Changing side chains on a minibinder for a Calycomorphotria hydatis protein

The starting design is a 79-residue minibinder modelled against a carboxypeptidase regulatory-like domain-containing protein from Calycomorphotria hydatis. Every structure and binding effect described here is predicted by computer, and none is measured in a laboratory.

Target sequence: MRYRLVCILLFMLAASGCGKGGPAQYAIHGQITYKGEPVPSGLIRFQPDKEAGNDWKSRATPILNGKYTLSSSNGVIGGPYEVIVFGHDGVPIEGSEGTNTMGTPLFDAYQQKVELPQSSTTLDIEVPAE

Starting binder sequence: DEDEDEEYEVDILIMKLFDAVDNGKLSIEKVKKVKELGKKNDVEFSDEFVEELKSIAKKKYPDDKYKDAKKIIRKFFSQ

In silico complex, binder last:
Amino acid sequence: MRYRLVCILLFMLAASGCGKGGPAQYAIHGQITYKGEPVPSGLIRFQPDKEAGNDWKSRATPILNGKYTLSSSNGVIGGPYEVIVFGHDGVPIEGSEGTNTMGTPLFDAYQQKVELPQSSTTLDIEVPAE
Amino acid sequence: DEDEDEEYEVDILIMKLFDAVDNGKLSIEKVKKVKELGKKNDVEFSDEFVEELKSIAKKKYPDDKYKDAKKIIRKFFSQ
């Protein structure tokens, strides 16, 4: 059966490209709360702390009913980050250009420095009240 | 202060894109602008970001318009 040799060669050809890939990426998820309540709607961005040596890409994902998820396919790499959180009350605002269903901001953009592990992790954030 | 406004420009535009989709106002121009600004600022978008845009469009658009919206979203964010 000669097809087994061809399959082995195809696997080796595919593996020859792996040496150019980026660092290992990890999933991260968690809850975002403000005054003890889940943030209804918003955005969380994981900004690498380039000054501390993290030269990865920034990742943005929505906050939905107080929760966010980044899968490992578009994840974080471990190391120093600054997370940036935008939270809204989820109460629709009617305007001339339509309905803003995210609602009114609950707080000014919140920034928090974190050191992420080289593993999948959970990061829950309580945005401080004033 | 102006640097912080530019730092958050991509985040504001992302949230405006979600708002536009929710109002049935998705356009190639808006999606392209978000993608281009993200690339300029070294921001990449999660699979969850893409799935949420499609989910909102599914709720808000007639089936034929949803099909078009889904194609636009996948074209610009599925990389």
């Amino acid at each position: 059966m000669r097809y087994r040799l061809v399959c082995i060669l195809l696997f080796m050809l595919a593996a020859s490209g792996c040496g150019k890939g980026g660092p290992a990426q990890y999933a991260i998820h968690g809850q975002i709360t403000y005054k003890g309540e889940p943030v209804p709607s918003g955005l969380i961005r994981f900004q690498p702390d380039k000054e501390a040596g993290n030269d990865w890409k920034s990742r943005a994902t929505p906050i939905l009913n107080g929760k966010y998820t980044l899968s490992s396919s578009n994840g974080v790499i471990g190391g120093p980050y600054e997370v940036i959180v935008f939270g809204h009350d989820g109460v629709p605002i009617e305007g001339s250009e339509g309905t803003n269903t995210m609602g009114t901001p609950l707080f000014d953009a919140y920034q928090q420095k974190v050191e992420l592990p080289q593993s999948s992790t959970t990061l829950d954030i309580e945005v401080p009240a004033e | 202060d102006e640097d912080e406004d530019e730092e958050y420009e991509v985040d504001i535009l992302i949230m405006k894109l979600f708002d536009a989709v929710d109002n049935g106002k998705l356009s190639i121009e808006k999606v392209k602008k978000v993608k281009e600004l993200g690339k300029k600022n070294d921001v990449e978008f999660s699979d969850e970001f893409v799935e949420e845009l499609k989910s909102i469009a599914k709720k808000k658009y007639p089936d034929d318009k949803y099909k078009d919206a889904k194609k636009i979203i996948r074209k610009f964010f599925s990389q």

The binder's first helix lies across target strand residues L43, R45, I84 and F86 and reaches the target loop at T99 to M102. Binder residues D42 to S46 run alongside a target strand, pairing backbone to backbone with its S58 and A60. The binder's third helix touches target L64 and T69. Each round makes one or two changes to the reference, the best design so far, which is initially the starting design.

Round 1 tries D11S+E48M, and predicted affinity falls sharply. In the reference, D11 on the binder's first helix forms a salt bridge with target R45 and rests against target L43 and F86, while E48 on the third helix touches target T69. The variant has no reliable placement on the target. Losing the salt bridge is a plausible cause, but the two changes cannot be separated.

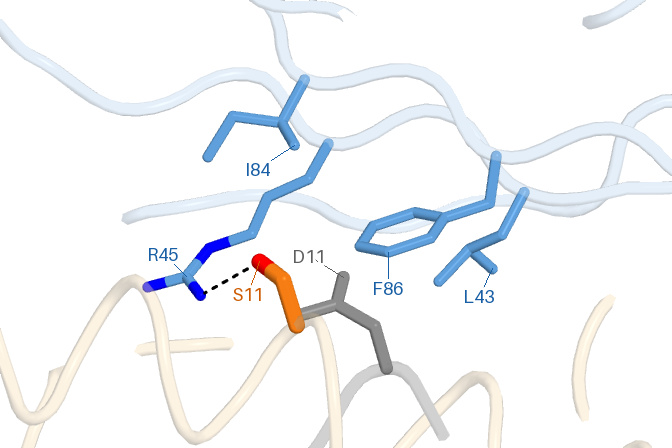
D11S beside target L43, R45, I84 and F86, with the old side chain gray, the new one orange and target residues blue. In every panel, a dashed line is a polar contact in that particular model; the text follows the consensus of the predictions, so the two can differ.

Round 2 makes E2N, which leaves the prediction essentially level. This position lies in a loop at the start of the binder, where neither glutamate nor asparagine keeps a lasting contact with the target. The reference stays.

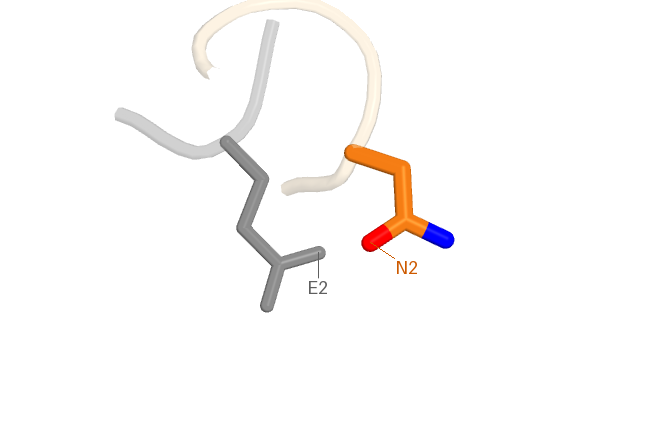
E2N, with no target residue near enough to be drawn.

In round 3, V43S+F45Y is far inferior by the score. Both positions are in the binder's strand, where V43 sits against target R45 and S58, and F45 grazes target A60. Each change puts a hydroxyl on a formerly nonpolar side chain, which may be costly if it is buried without a partner. The variant's docking is too uncertain to show which matters.

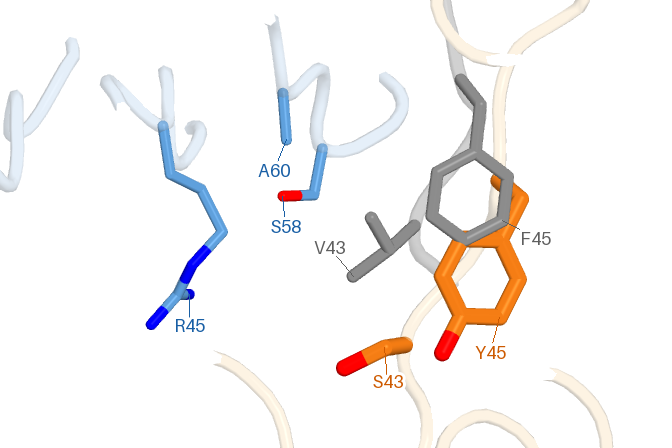
V43S+F45Y near target R45, S58 and A60.

Round 4 brings F49M, and predicted affinity rises. From the binder's third helix, phenylalanine only skims target A60, T61 and P62, whereas methionine settles against all three. A flexible nonpolar chain probably follows this strand's surface better than a rigid ring. The F49M design becomes the reference.

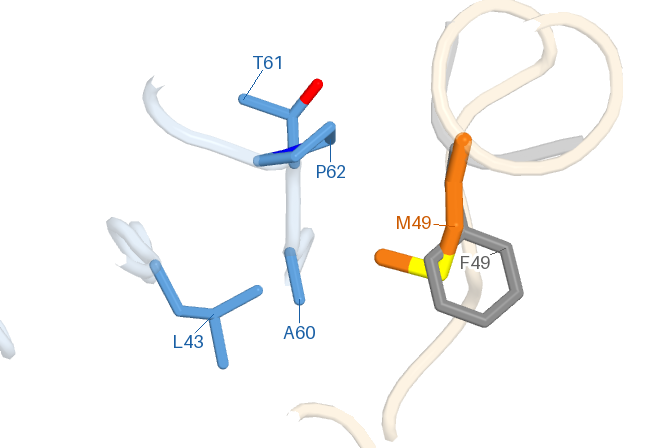
F49M with target L43, A60, T61 and P62.

E44K+S46F, in round 5, is expected to hurt badly. Binder E44 makes salt bridges with target K57 and R59, and S46, just past the binder's strand, hydrogen-bonds to target T61. Lysine would bring a positive charge to two others, and phenylalanine would put a large ring beside the paired backbones. Either could be responsible, and no dependable bound arrangement emerges.

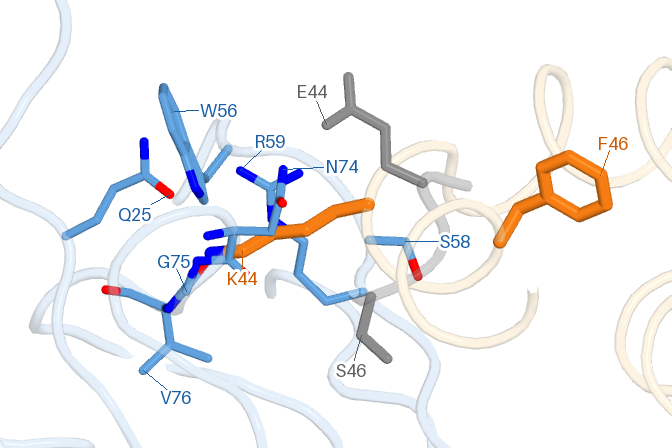
E44K+S46F laid onto the earlier design's pose, among target residues including W56, S58, R59 and N74.

Round 6 tests F18T alone, and predicted affinity drops steeply. The ring on the binder's first helix lies against target P62, which the short threonine no longer reaches. A new hydrogen bond from binder S46 to the backbone of target A60 does not compensate. The ring may also support the binder's own fold, so the lost contact need not be the whole explanation.

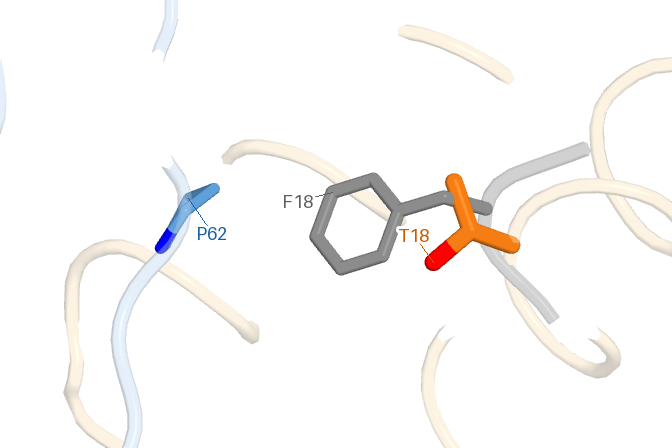
F18T next to target P62.

Round 7 combines E2N+D19N and is superior by the score. Binder position 2 again stays clear of the target, and E2N was neutral alone, so D19N is the likely contributor. On the first helix, D19 touches target N100 and hydrogen-bonds to target T101 and M102 in the current reference. N19 keeps only the N100 contact, while binder N23 gains one with target G98.

Lost hydrogen bonds do not explain a gain, though this target loop may prefer a neighbor without negative charge. Both changes are carried forward.

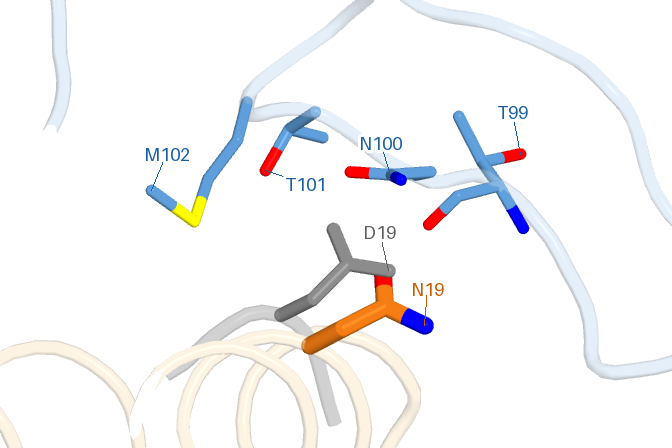
D19N beside target T99, N100, T101 and M102.

With F45Q+S46H in round 8, a large fall in affinity is predicted. Binder Q45 loses the phenylalanine's light touch on target A60 and N74. H46 spreads over target A60, T61, L70 and N74, but gives up serine's hydrogen bond to T61. The backbone-to-backbone bonds from binder positions 44 and 46 to target A60 also disappear, suggesting that added side-chain contact is a poor exchange for strand pairing.

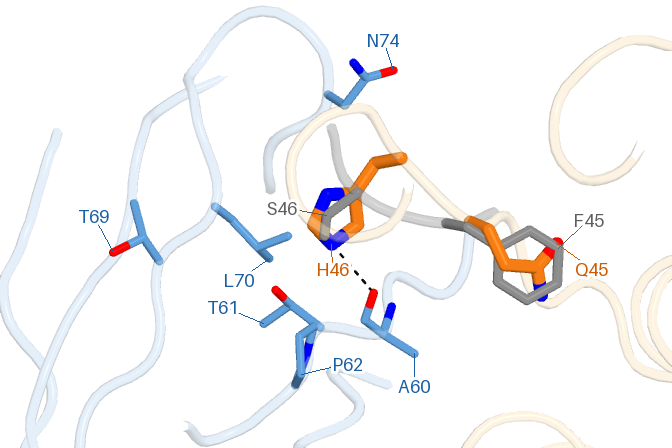
F45Q+S46H among target A60, T61, P62, T69, L70 and N74.

Round 9 introduces E48Y, which is expected to hurt. Tyrosine on the binder's third helix leans on target T69 just as glutamate does, so the larger ring finds no new partner. The contacts leave the decline unexplained.

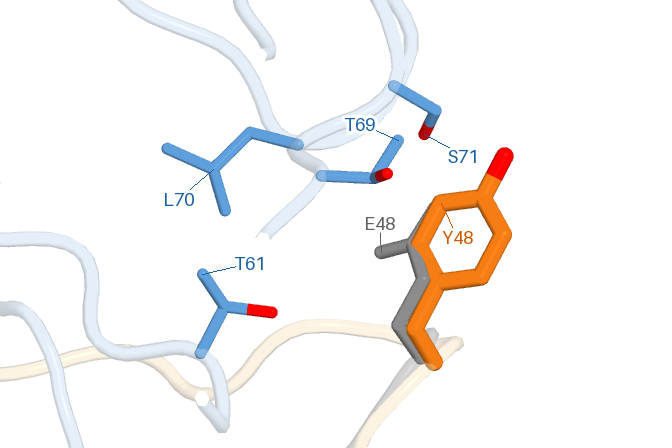
E48Y near target T61, T69, L70 and S71.

In round 10, E4R+E52R is inferior by the score. Near the start of the binder's first helix, R4 makes a salt bridge with target D108, where glutamate has no stable partner. On the third helix, R52 keeps the contact with target L64 and adds target P62. These gains do not account for the result. Perhaps reversing two charges is unfavorable near a target face that carries several basic residues.

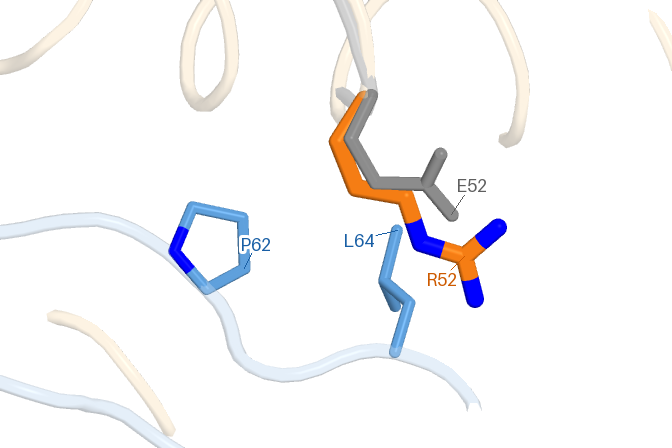
E52R with target P62 and L64.

Round 11 pairs I14Q+E44P, and predicted affinity falls a long way. On the binder's first helix, glutamine only brushes target L43, where isoleucine sits firmly. In the strand, P44 loses the salt bridges to target K57 and R59 and the backbone bonds to target S58 and A60. Binder S46 also lets go of target A60 and T61. Proline has no backbone NH to donate, so it is a likely cause of the unpairing, although I14Q may add to the cost.

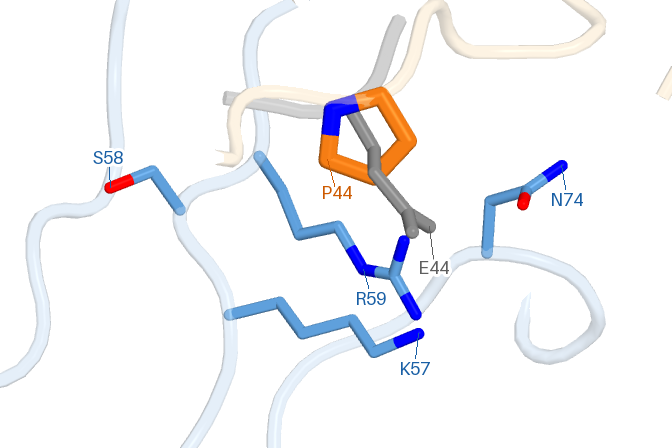
E44P beside target K57, S58, R59 and N74.

I14L+D22Y, in round 12, scores about even with the reference. Binder L14 preserves the nonpolar contact with target L43. Farther along the same helix, Y22 trades aspartate's hydrogen bond to target T101 for contact with both T99 and T101, and binder N19 gains hydrogen bonds to that loop. The exchanges may balance, and neither change is kept.

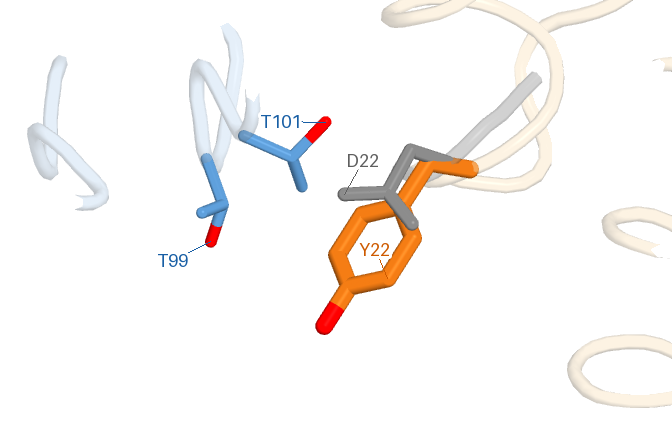
D22Y near target T99 and T101.

Round 13 makes V43L, with no clear predicted effect. Valine in the binder's strand touches target R45 and S58, while the longer leucine shifts to target S58, R59 and A60. Neighboring binder E44 loses its backbone bond to A60. The position seems to accept a somewhat larger nonpolar residue without profiting from it, and valine stays.

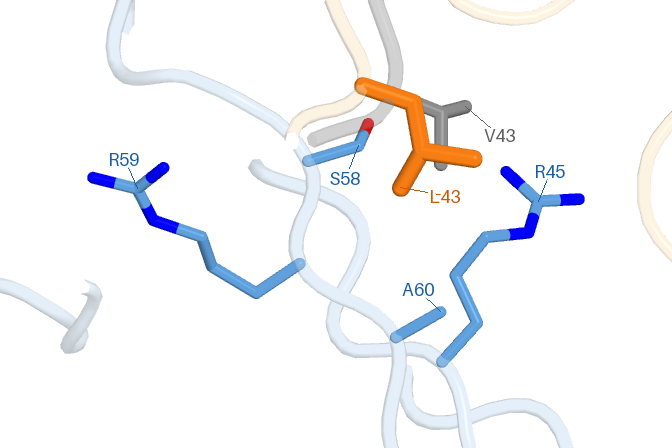
V43L with target R45, S58, R59 and A60.

In round 14, N19R+E44A leaves predicted affinity about where it is. Binder R19 touches target N100 as asparagine does. A44 loses both salt bridges but still touches target R59 and keeps its backbone bonds to target S58 and A60. Unless the arginine masks a loss, the backbone at position 44 matters more than its negative charge. The reference is unchanged.

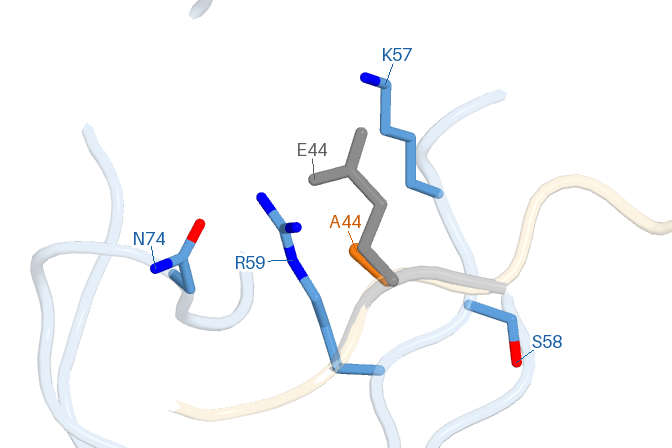
E44A beside target K57, S58, R59 and N74.

Round 15 tries Y8R+N23L, which is expected to hurt greatly. Binder Y8 covers target I84, F86 and A109 and hydrogen-bonds to target Q111, whereas arginine makes only glancing contact there. At the other end of the helix, L23 still touches target T99 but loses asparagine's bond to its backbone and the contact with target G98. A charged chain probably suits the nonpolar patch poorly, though both ends of the helix lose something.

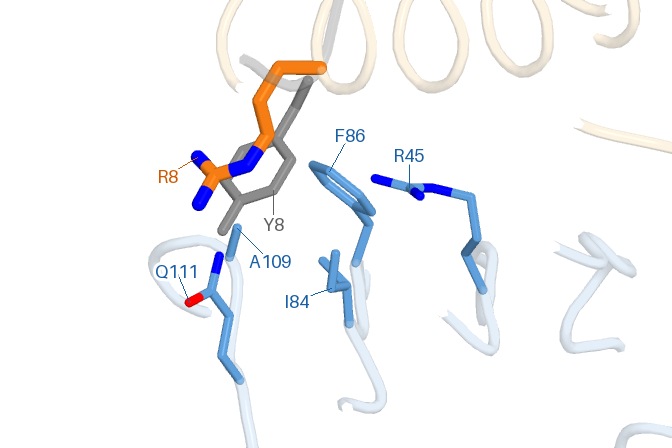
Y8R near target R45, I84, F86, A109 and Q111.

N23Y+E44D, in round 16, is much inferior by the score. Binder Y23 lies along target G98, T99 and N100, and its hydrogen bond goes to the backbone of N100 instead of T99. The shorter D44 retains both salt bridges and the strand pairing, losing only its close fit against target K57. These modest differences do not explain so large a drop, although aspartate is generally less comfortable in a strand than glutamate.

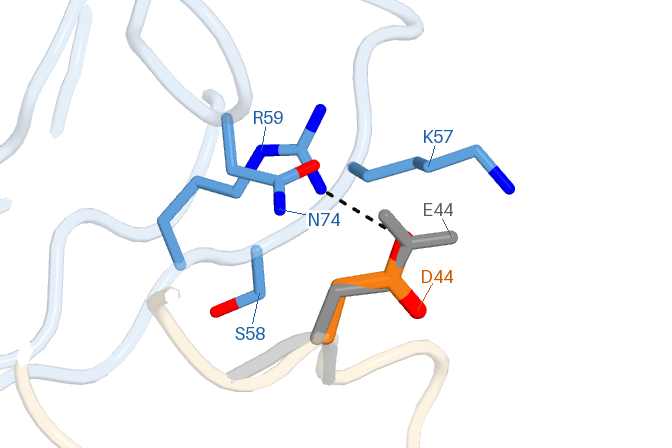
E44D with target K57, S58, R59 and N74.

Round 17 joins N23T+E48Y, and predicted affinity falls. Binder T23 loses the bond to the backbone of target T99 and only just reaches the loop, although binder N19 gains bonds there. Y48 now lies on target P62 and L64 instead of T69, and binder M49 loses contact with target A60. Since E48Y is already unfavorable alone, this says little about N23T.

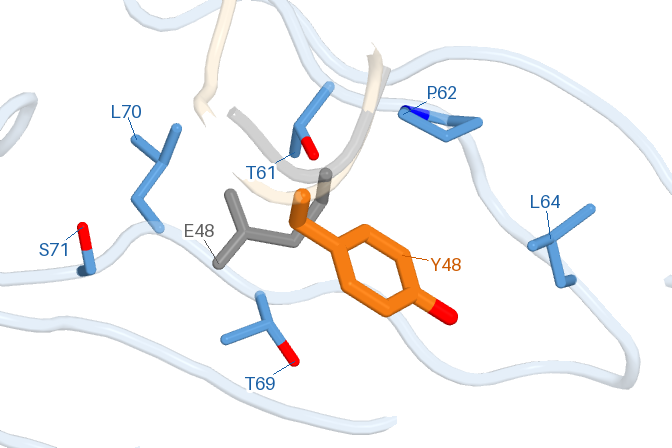
E48Y among target T61, P62, L64, T69, L70 and S71.

In round 18, E44I+F45L is expected to help. Binder I44 forms no salt bridges, but it still lies against target K57 and R59 and keeps the backbone bonds to target S58 and A60. Isoleucine favors strands and can rest on the nonpolar stems of lysine and arginine, which may explain the gain. L45 touches target A60 only lightly, like the phenylalanine it replaces, and neither change can be credited alone.

Elsewhere, binder M15, D47 and E48 gain contacts with target H88, N74 and L70 respectively, while binder I14 and F18 lose theirs with target L43 and P62. This variant becomes the reference.

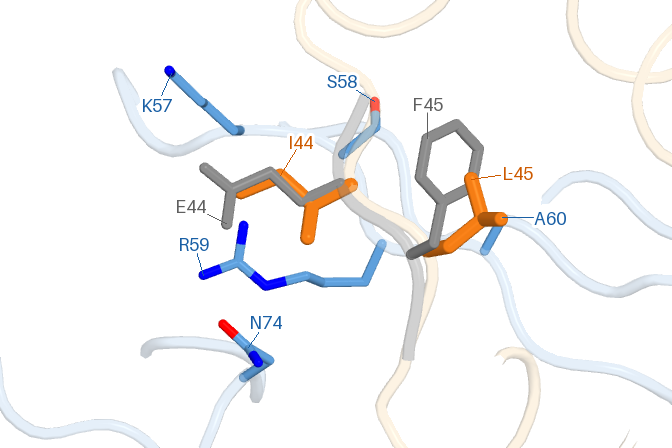
E44I+F45L beside target K57, S58, R59, A60 and N74.

The best design overall carries E2N+D19N+E44I+F45L+F49M. It is far superior to the starting design by the score, and its interface is modelled with confidence.

Final binder sequence: DNDEDEEYEVDILIMKLFNAVDNGKLSIEKVKKVKELGKKNDVILSDEMVEELKSIAKKKYPDDKYKDAKKIIRKFFSQ

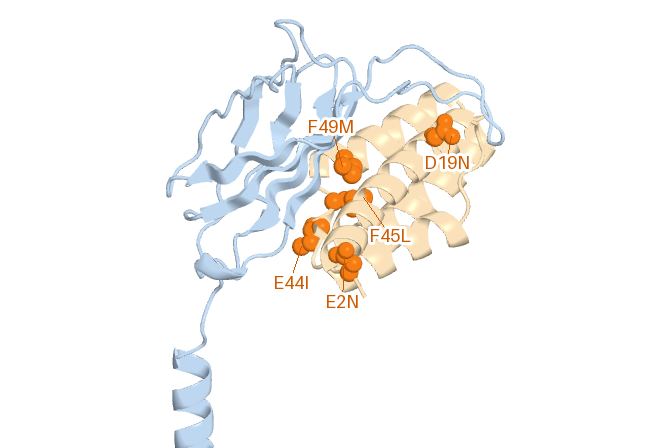
The whole final complex, with the target pale blue, the binder pale orange and the side chains that differ from the start as orange spheres.

The predictions favor a binder that pairs its backbone with target S58 and A60 through positions 42, 44 and 46. They favor a nonpolar residue at binder position 43, and a small serine at 46 to bond with target T61. Position 44 apparently needs no acid despite target K57 and R59, and does best as isoleucine with leucine at 45. Next to this strand, flexible methionine at binder position 49 is preferred to phenylalanine over target A60, T61 and P62.

On the first helix, the favored arrangement has Y8 and M15 on the nonpolar surface around target F86, D11 paired with target R45, and neutral N19 with polar N23 against the loop around target T99 and N100. Support for Y8, D11 and N23 comes from their contacts and from paired changes, while M15 is never varied.

The clearest changes to avoid in these predictions are threonine for binder F18 and tyrosine for E48, each unfavorable alone. Paired changes also argue against proline, lysine or aspartate at 44, bulky rings at 46, more polar residues at 14, 43 and 45, and arginines at 4 and 52 together.